# Editing a minibinder against a RusA family endonuclease

The target is a RusA family crossover junction endodeoxyribonuclease from Clostridioides mangenotii, and the binder is a helical protein of 70 residues.

Target sequence: MKVEFTIPGECVSKDRPRFNNGHARTTDKTRYFEQSIKYLYGKRHYFEGLIIVSIDIYSKKPKNPSYIRPTKKDIDNMVKAVLDGLNGKAFKDDRYICELHASKHYSNDPRVEVTIEDLI

Starting binder: NEREEFKKFLEEQLEIMKNHKEDEEEMKQFRKFVIALLEQMLKDVEEDEEFIKEVYSKMKKILKEIFKNQ

The site centers on the target's helical stretch from Asp28 to Leu40, with Pro8 and Glu10 alongside. The binder's second and third helices lie across it, mainly around the target's Tyr32 and Tyr39. Every structure and outcome here is a computer prediction, and none is measured.

Each mutant is compared with the parent sequence, the best design up to that point. Edits always refer to binder residues.

## Mutant 1

The edits are methionine 27 to phenylalanine, leucine 63 to phenylalanine and isoleucine 66 to valine. Predicted binding is greatly reduced, and no reliable complex emerges.

In the parent, Met27 grazes the target's Lys29, Leu63 rests against its Tyr32, and Ile66 covers its Asp28 and Lys29. Added rings may crowd this end of the site while valine leaves a gap.

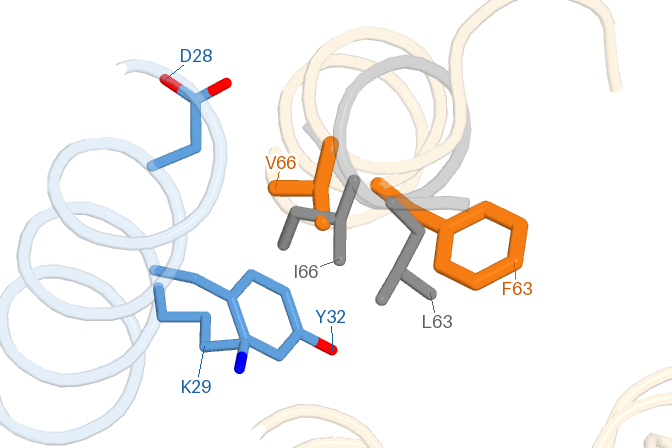
Isoleucine 66 to valine and leucine 63 to phenylalanine are shown by the target's Asp28, Lys29 and Tyr32, with old side chains gray, new ones orange and target residues blue. Here and below, any dashes link polar atoms that lie close in one sampled model; some don't hold up in repeat predictions, and the text doesn't count them.

## Mutant 2

Changing glutamine 29 to glutamate, phenylalanine 30 to aspartate and glutamine 40 to glutamate is predicted to impair binding severely.

The mutant has no dependable placement, so only the old contacts offer clues. Gln29 lies against the target's Glu10, which could repel a glutamate. Phe30 covers the target's Lys29 and Tyr32, where aspartate would be costly to bury. Gln40 only brushes the target.

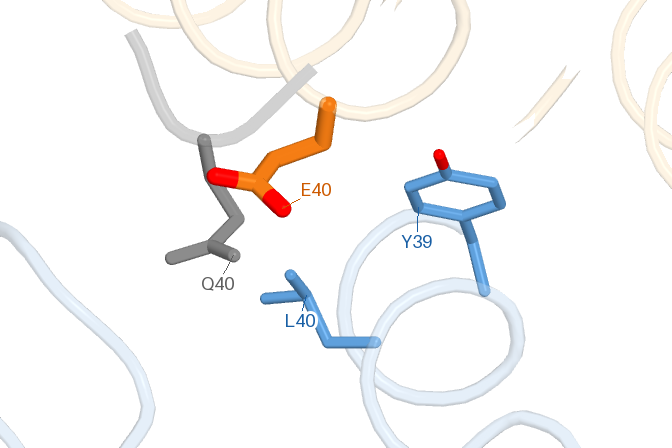
Glutamine 40 to glutamate is shown beside the target's Tyr39 and Leu40.

## Mutant 3

With glutamine 29 to histidine, valine 34 to phenylalanine and methionine 59 to alanine, predicted binding falls sharply and the docking becomes uncertain.

The parent's Val34 and Met59 both touch the target's Tyr32, and Met59 also reaches its Gln35 and Ser36. Enlarging one and shortening the other plausibly spoils the fit. What histidine does beside the target's Glu10 is unknown.

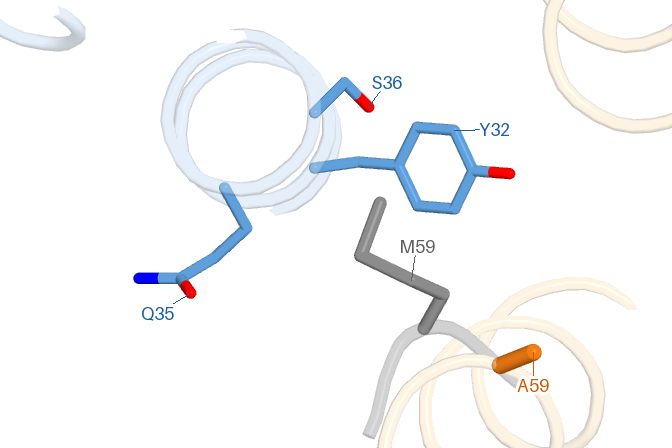
Methionine 59 to alanine is overlaid on the parent's pose, near the target's Tyr32, Gln35 and Ser36.

## Mutant 4

This mutant combines phenylalanine 30 to tyrosine, phenylalanine 33 to histidine and glutamine 40 to glycine. Predicted binding is much reduced, with no trustworthy pose.

Both phenylalanines flank the target's Tyr32 in the parent, and the binder's Phe33 also meets the target's Pro8, Phe33 and Ser36. The new rings are more polar, and glycine tends to destabilize helices, but these effects cannot be separated.

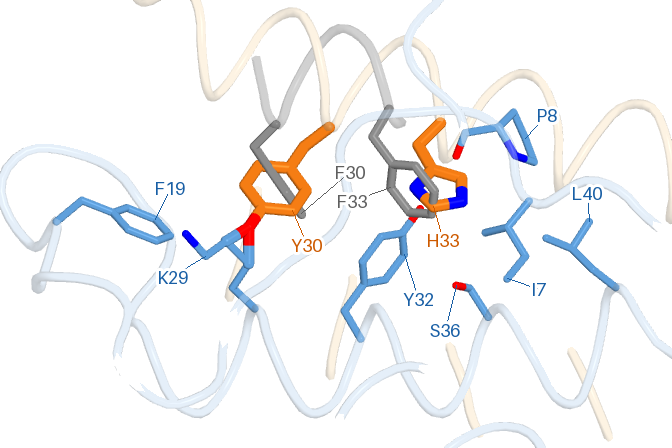
Phenylalanine 33 to histidine and phenylalanine 30 to tyrosine appear with target residues including Pro8, Lys29, Tyr32 and Ser36.

## Mutant 5

Together, methionine 41 to tyrosine, methionine 59 to glutamine and isoleucine 66 to valine are predicted to impair binding.

Tyr41 keeps contact with the target's Tyr39, and Val66 with its Asp28 and Lys29. Gln59 still touches the target's Tyr32 and now hydrogen bonds to its Gln35 and Ser36. Those bonds may not repay the cost of taking a polar group out of water.

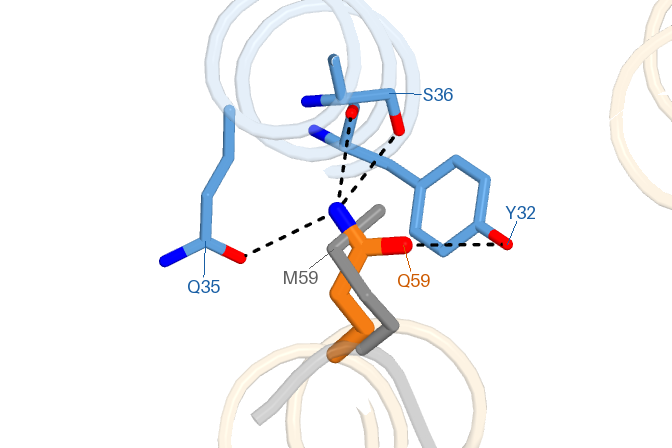
Methionine 59 to glutamine is shown with the target's Tyr32, Gln35 and Ser36.

## Mutant 6

Next come isoleucine 52 to threonine, methionine 59 to alanine and glutamate 65 to glutamine. Predicted binding drops steeply, leaving no credible docked structure.

Glu65 hardly reaches the target's Asp28, but Ile52 sits against its Tyr39 and Met59 against its Tyr32. Removing nonpolar surface beside both tyrosines is a likely cause.

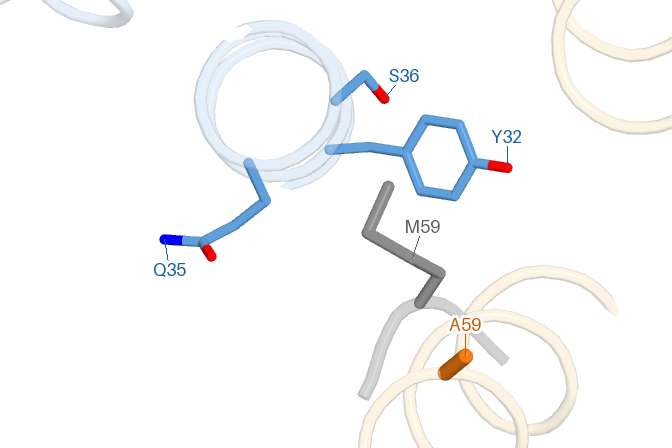
Methionine 59 to alanine is placed on the parent's pose, facing the target's Tyr32, Gln35 and Ser36.

## Mutant 7

The combination of phenylalanine 33 to methionine, methionine 59 to histidine and isoleucine 62 to asparagine is predicted to impair binding greatly.

All of the original side chains border the target's Tyr32, with Ile62 also touching its Asp28 and Arg31. No reliable new contacts are available, but losing a ring and adding polar groups probably weakens this hydrophobic cluster.

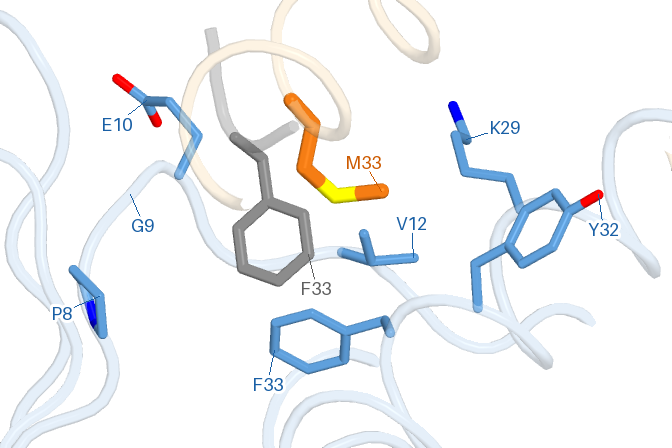
Phenylalanine 33 to methionine is drawn among target residues including Pro8, Tyr32 and Phe33.

## Mutant 8

The edits are leucine 37 to isoleucine, phenylalanine 51 to tyrosine and valine 55 to alanine. Predicted binding is improved, and this becomes the parent sequence.

Ile37 keeps the target's Ser36 and Leu40 but lets go of both tyrosines. Tyr51 still leans on the target's Tyr39, adds contact with its Gly42, and hydrogen bonds to the backbone of its Lys38 and Tyr39. Exposed carbonyls at a helix end suit a hydroxyl donor. Ala55 stays against the target's Tyr39 and may give the rings room.

Elsewhere, the binder's Asp48 gains a salt bridge with the target's Lys43, and its Glu26 no longer sits near the like-charged target Asp15. No edit can be credited alone.

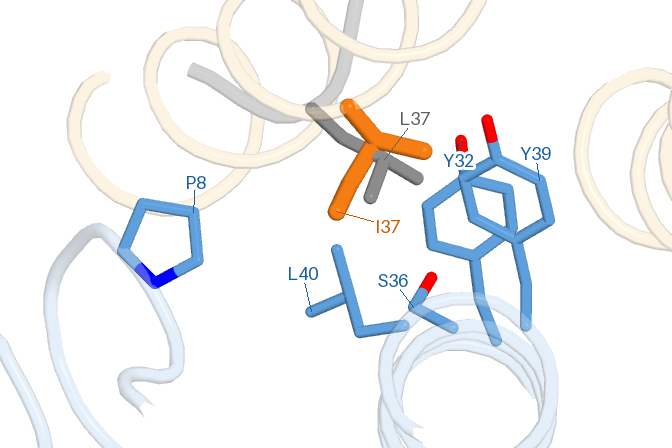
Leucine 37 to isoleucine is shown with the target's Pro8, Tyr32, Ser36, Tyr39 and Leu40.

## Mutant 9

After glutamate 26 to isoleucine, phenylalanine 33 to alanine and methionine 41 to aspartate, predicted binding is drastically reduced and the binder has no settled position.

The edits remove Glu26's salt bridge with the target's Lys29, strip the ring that spans its Pro8 and Tyr32, and put a charge where Met41 meets its Tyr39. Any of these could contribute.

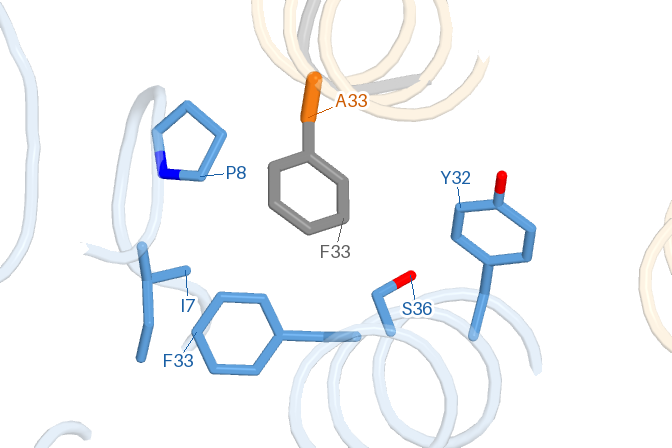
Phenylalanine 33 to alanine is superimposed on the parent's pose, by the target's Ile7, Pro8, Tyr32, Phe33 and Ser36.

## Mutant 10

Here the edits are phenylalanine 30 to valine, phenylalanine 33 to histidine and isoleucine 52 to valine. Predicted binding is essentially unchanged, so the parent stays.

Val30 keeps the target's Lys29 but loses its Tyr32, and Val52 only skims its Tyr39. His33 gives up the target's Ile7 and Phe33, holds its Pro8 and Tyr32, and hydrogen bonds to its Ser36 and Pro8 backbone. These bonds may offset the lost packing. Histidine 33, also present in mutant 4, is evidently tolerated in some settings.

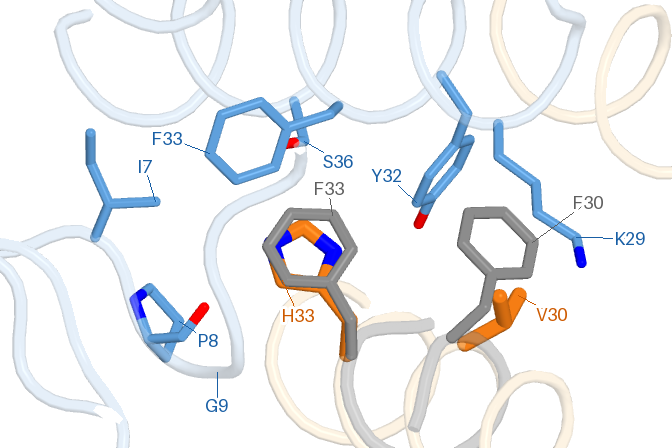
Phenylalanine 33 to histidine and phenylalanine 30 to valine are shown near the target's Pro8, Lys29, Tyr32 and Ser36.

## Mutant 11

Changing phenylalanine 30 to tryptophan, alanine 55 to phenylalanine and glutamate 65 to arginine is predicted to impair binding.

Trp30 newly reaches the target's Val12, and Phe55 its Gln35 and Ser36. Arg65 turns repulsion from the target's Asp28 into a salt bridge, but approaches its positive Arg31. Meanwhile, the binder's Phe33, Met59 and Ile62 lose the target's Ile7, Ser36 and Tyr32, respectively. The bulkier rings may be displacing their neighbors.

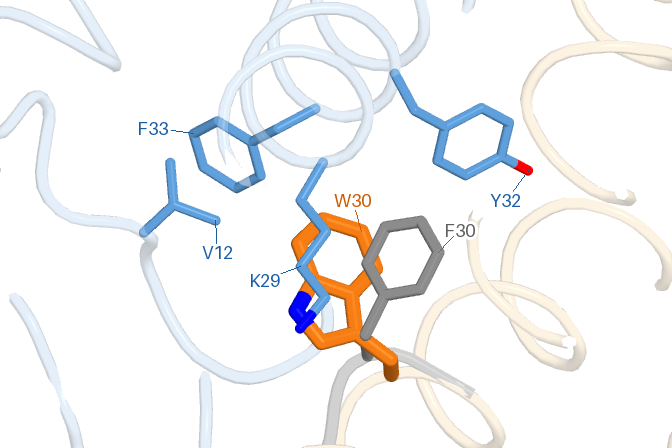
Phenylalanine 30 to tryptophan appears with the target's Val12, Lys29, Tyr32 and Phe33.

## Mutant 12

This mutant carries methionine 41 to alanine, glutamate 65 to methionine and isoleucine 66 to arginine. Predicted binding is far weaker, without a convincing complex.

Removing Glu65 should ease repulsion from the target's Asp28. However, alanine offers its Tyr39 less cover than Met41 does, and arginine brings positive charge to where Ile66 touches its Lys29.

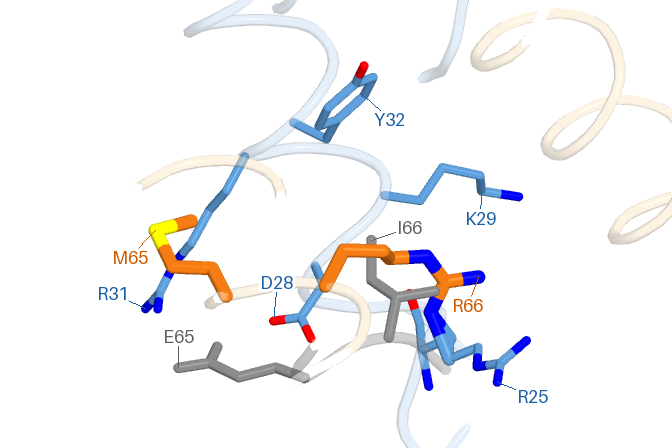
Isoleucine 66 to arginine and glutamate 65 to methionine are drawn near the target's Asp28, Lys29 and Arg31.

## Mutant 13

With phenylalanine 30 to glutamine, methionine 41 to histidine and glutamate 65 to tyrosine, predicted binding is heavily reduced and the pose is unresolved.

Polar groups replace nonpolar ones beside the target's Tyr32 and Tyr39. That cost presumably outweighs any relief from removing the charge near its Asp28.

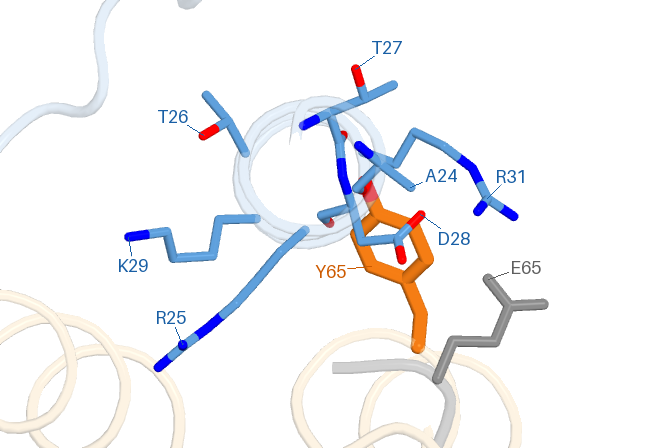
Glutamate 65 to tyrosine is laid on the parent's pose, near target residues including Asp28, Lys29 and Arg31.

## Mutant 14

The edits are phenylalanine 9 to methionine, alanine 36 to lysine and methionine 59 to leucine. Predicted binding is improved, and all are carried into the new parent sequence.

Lys36 extends alanine's contact with the target's Pro8 to its Gly9. Leu59 keeps the target's Tyr32 and Gln35 while releasing its Ser36 and Tyr39, so a more compact, less flexible side chain may fit better. Position 9 has no stable target contact before or after, leaving its role unexplained.

The binder's Phe33 loses the target's Ile7, but its Ile37 and Gln40 now touch the target's Tyr39, with Gln40 adding a hydrogen bond involving backbone.

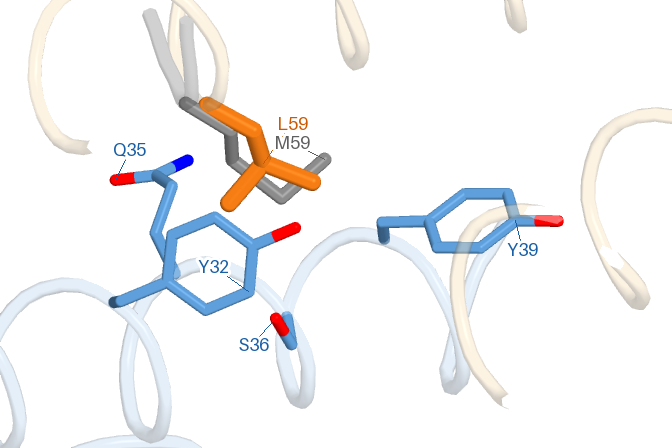
Methionine 59 to leucine is shown with the target's Tyr32, Gln35, Ser36 and Tyr39.

## Mutant 15

Combining glutamine 29 to tyrosine, phenylalanine 33 to methionine and isoleucine 66 to asparagine is predicted to impair binding substantially.

Tyr29 stays against the target's Glu10. Met33 keeps the target's Tyr32 and Phe33 but loses its Pro8 and Ser36, while Asn66 loses its Lys29. A new contact between the binder's Met27 and the target's Arg25 apparently fails to compensate.

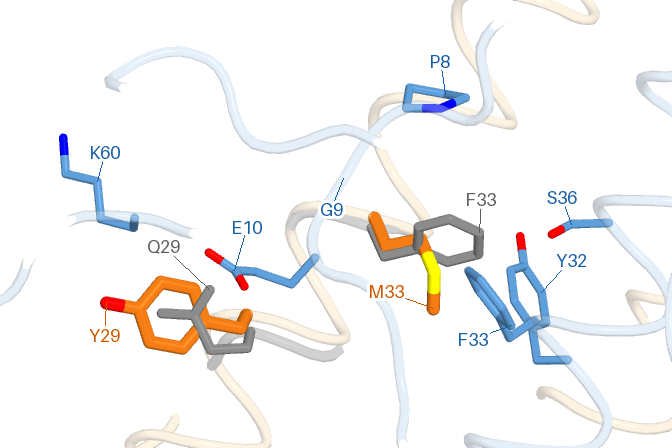
Phenylalanine 33 to methionine and glutamine 29 to tyrosine appear near the target's Pro8, Glu10, Tyr32 and Phe33.

## Mutant 16

Isoleucine 37 to leucine, tyrosine 51 to phenylalanine and leucine 59 to methionine each restore a starting residue. Predicted binding is greatly reduced.

Leu37 regains the target's Tyr32, and Met59 its Ser36 and Tyr39. Phe51, however, cannot hydrogen bond to the target's backbone, and the binder's Gln40 loses its hold on the target's Tyr39. This supports the parent's residues as a set, and suggests that well-placed contacts matter more than broad ones.

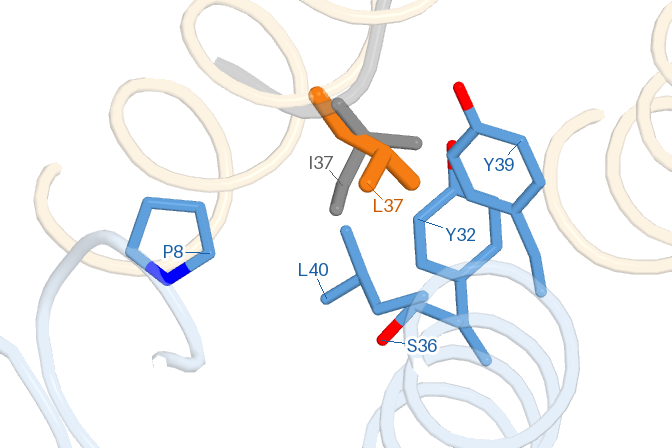
Isoleucine 37 to leucine is shown with the target's Pro8, Tyr32, Ser36, Tyr39 and Leu40.

## The best design

Mutant 14, which includes the edits of mutant 8, is the best overall. Its interface is modelled with confidence, and its predicted binding is much improved over the start.

Final binder: NEREEFKKMLEEQLEIMKNHKEDEEEMKQFRKFVIKILEQMLKDVEEDEEYIKEAYSKLKKILKEIFKNQ

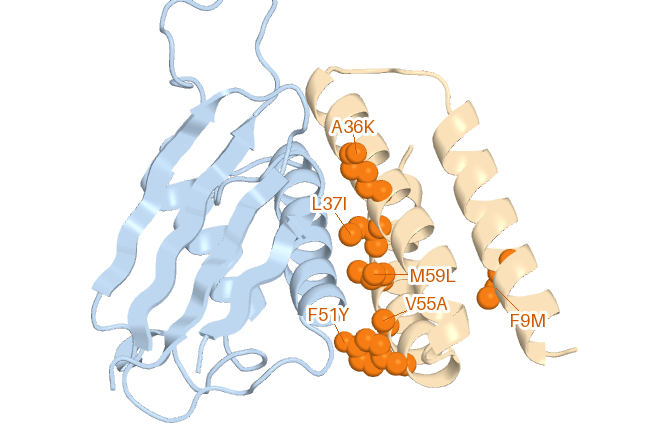
The whole final complex shows the target in pale blue, the binder in pale orange and side chains that differ from the start as orange spheres.

## What the target wants

The predictions favor a snug, mostly nonpolar surround for the target's Tyr32, supplied by the binder's Phe30, Phe33, Val34, Leu59, Ile62 and Leu63. Binder position 33 seems to need a ring that also reaches the target's Pro8, either phenylalanine or, in one setting, histidine. The binder's Lys36 adds contact on that side, and its Ile66 covers the target's Asp28 and Lys29.

Around the target's Tyr39, they favor the binder's Ile37, Met41, Ile52 and a small Ala55. Polar groups fit at the rim: the binder's Tyr51 bonds to the target's backbone, its Gln40 and Asp44 to Tyr39, and its Asp48 pairs with Lys43.

They disfavor combinations that put charge in the nonpolar patches, crowd binder positions 30 and 55 with larger rings, replace Met41 or Ile66, or make position 59 tiny or polar. Because the edits always come in groups, these preferences are inferences rather than rules for single residues.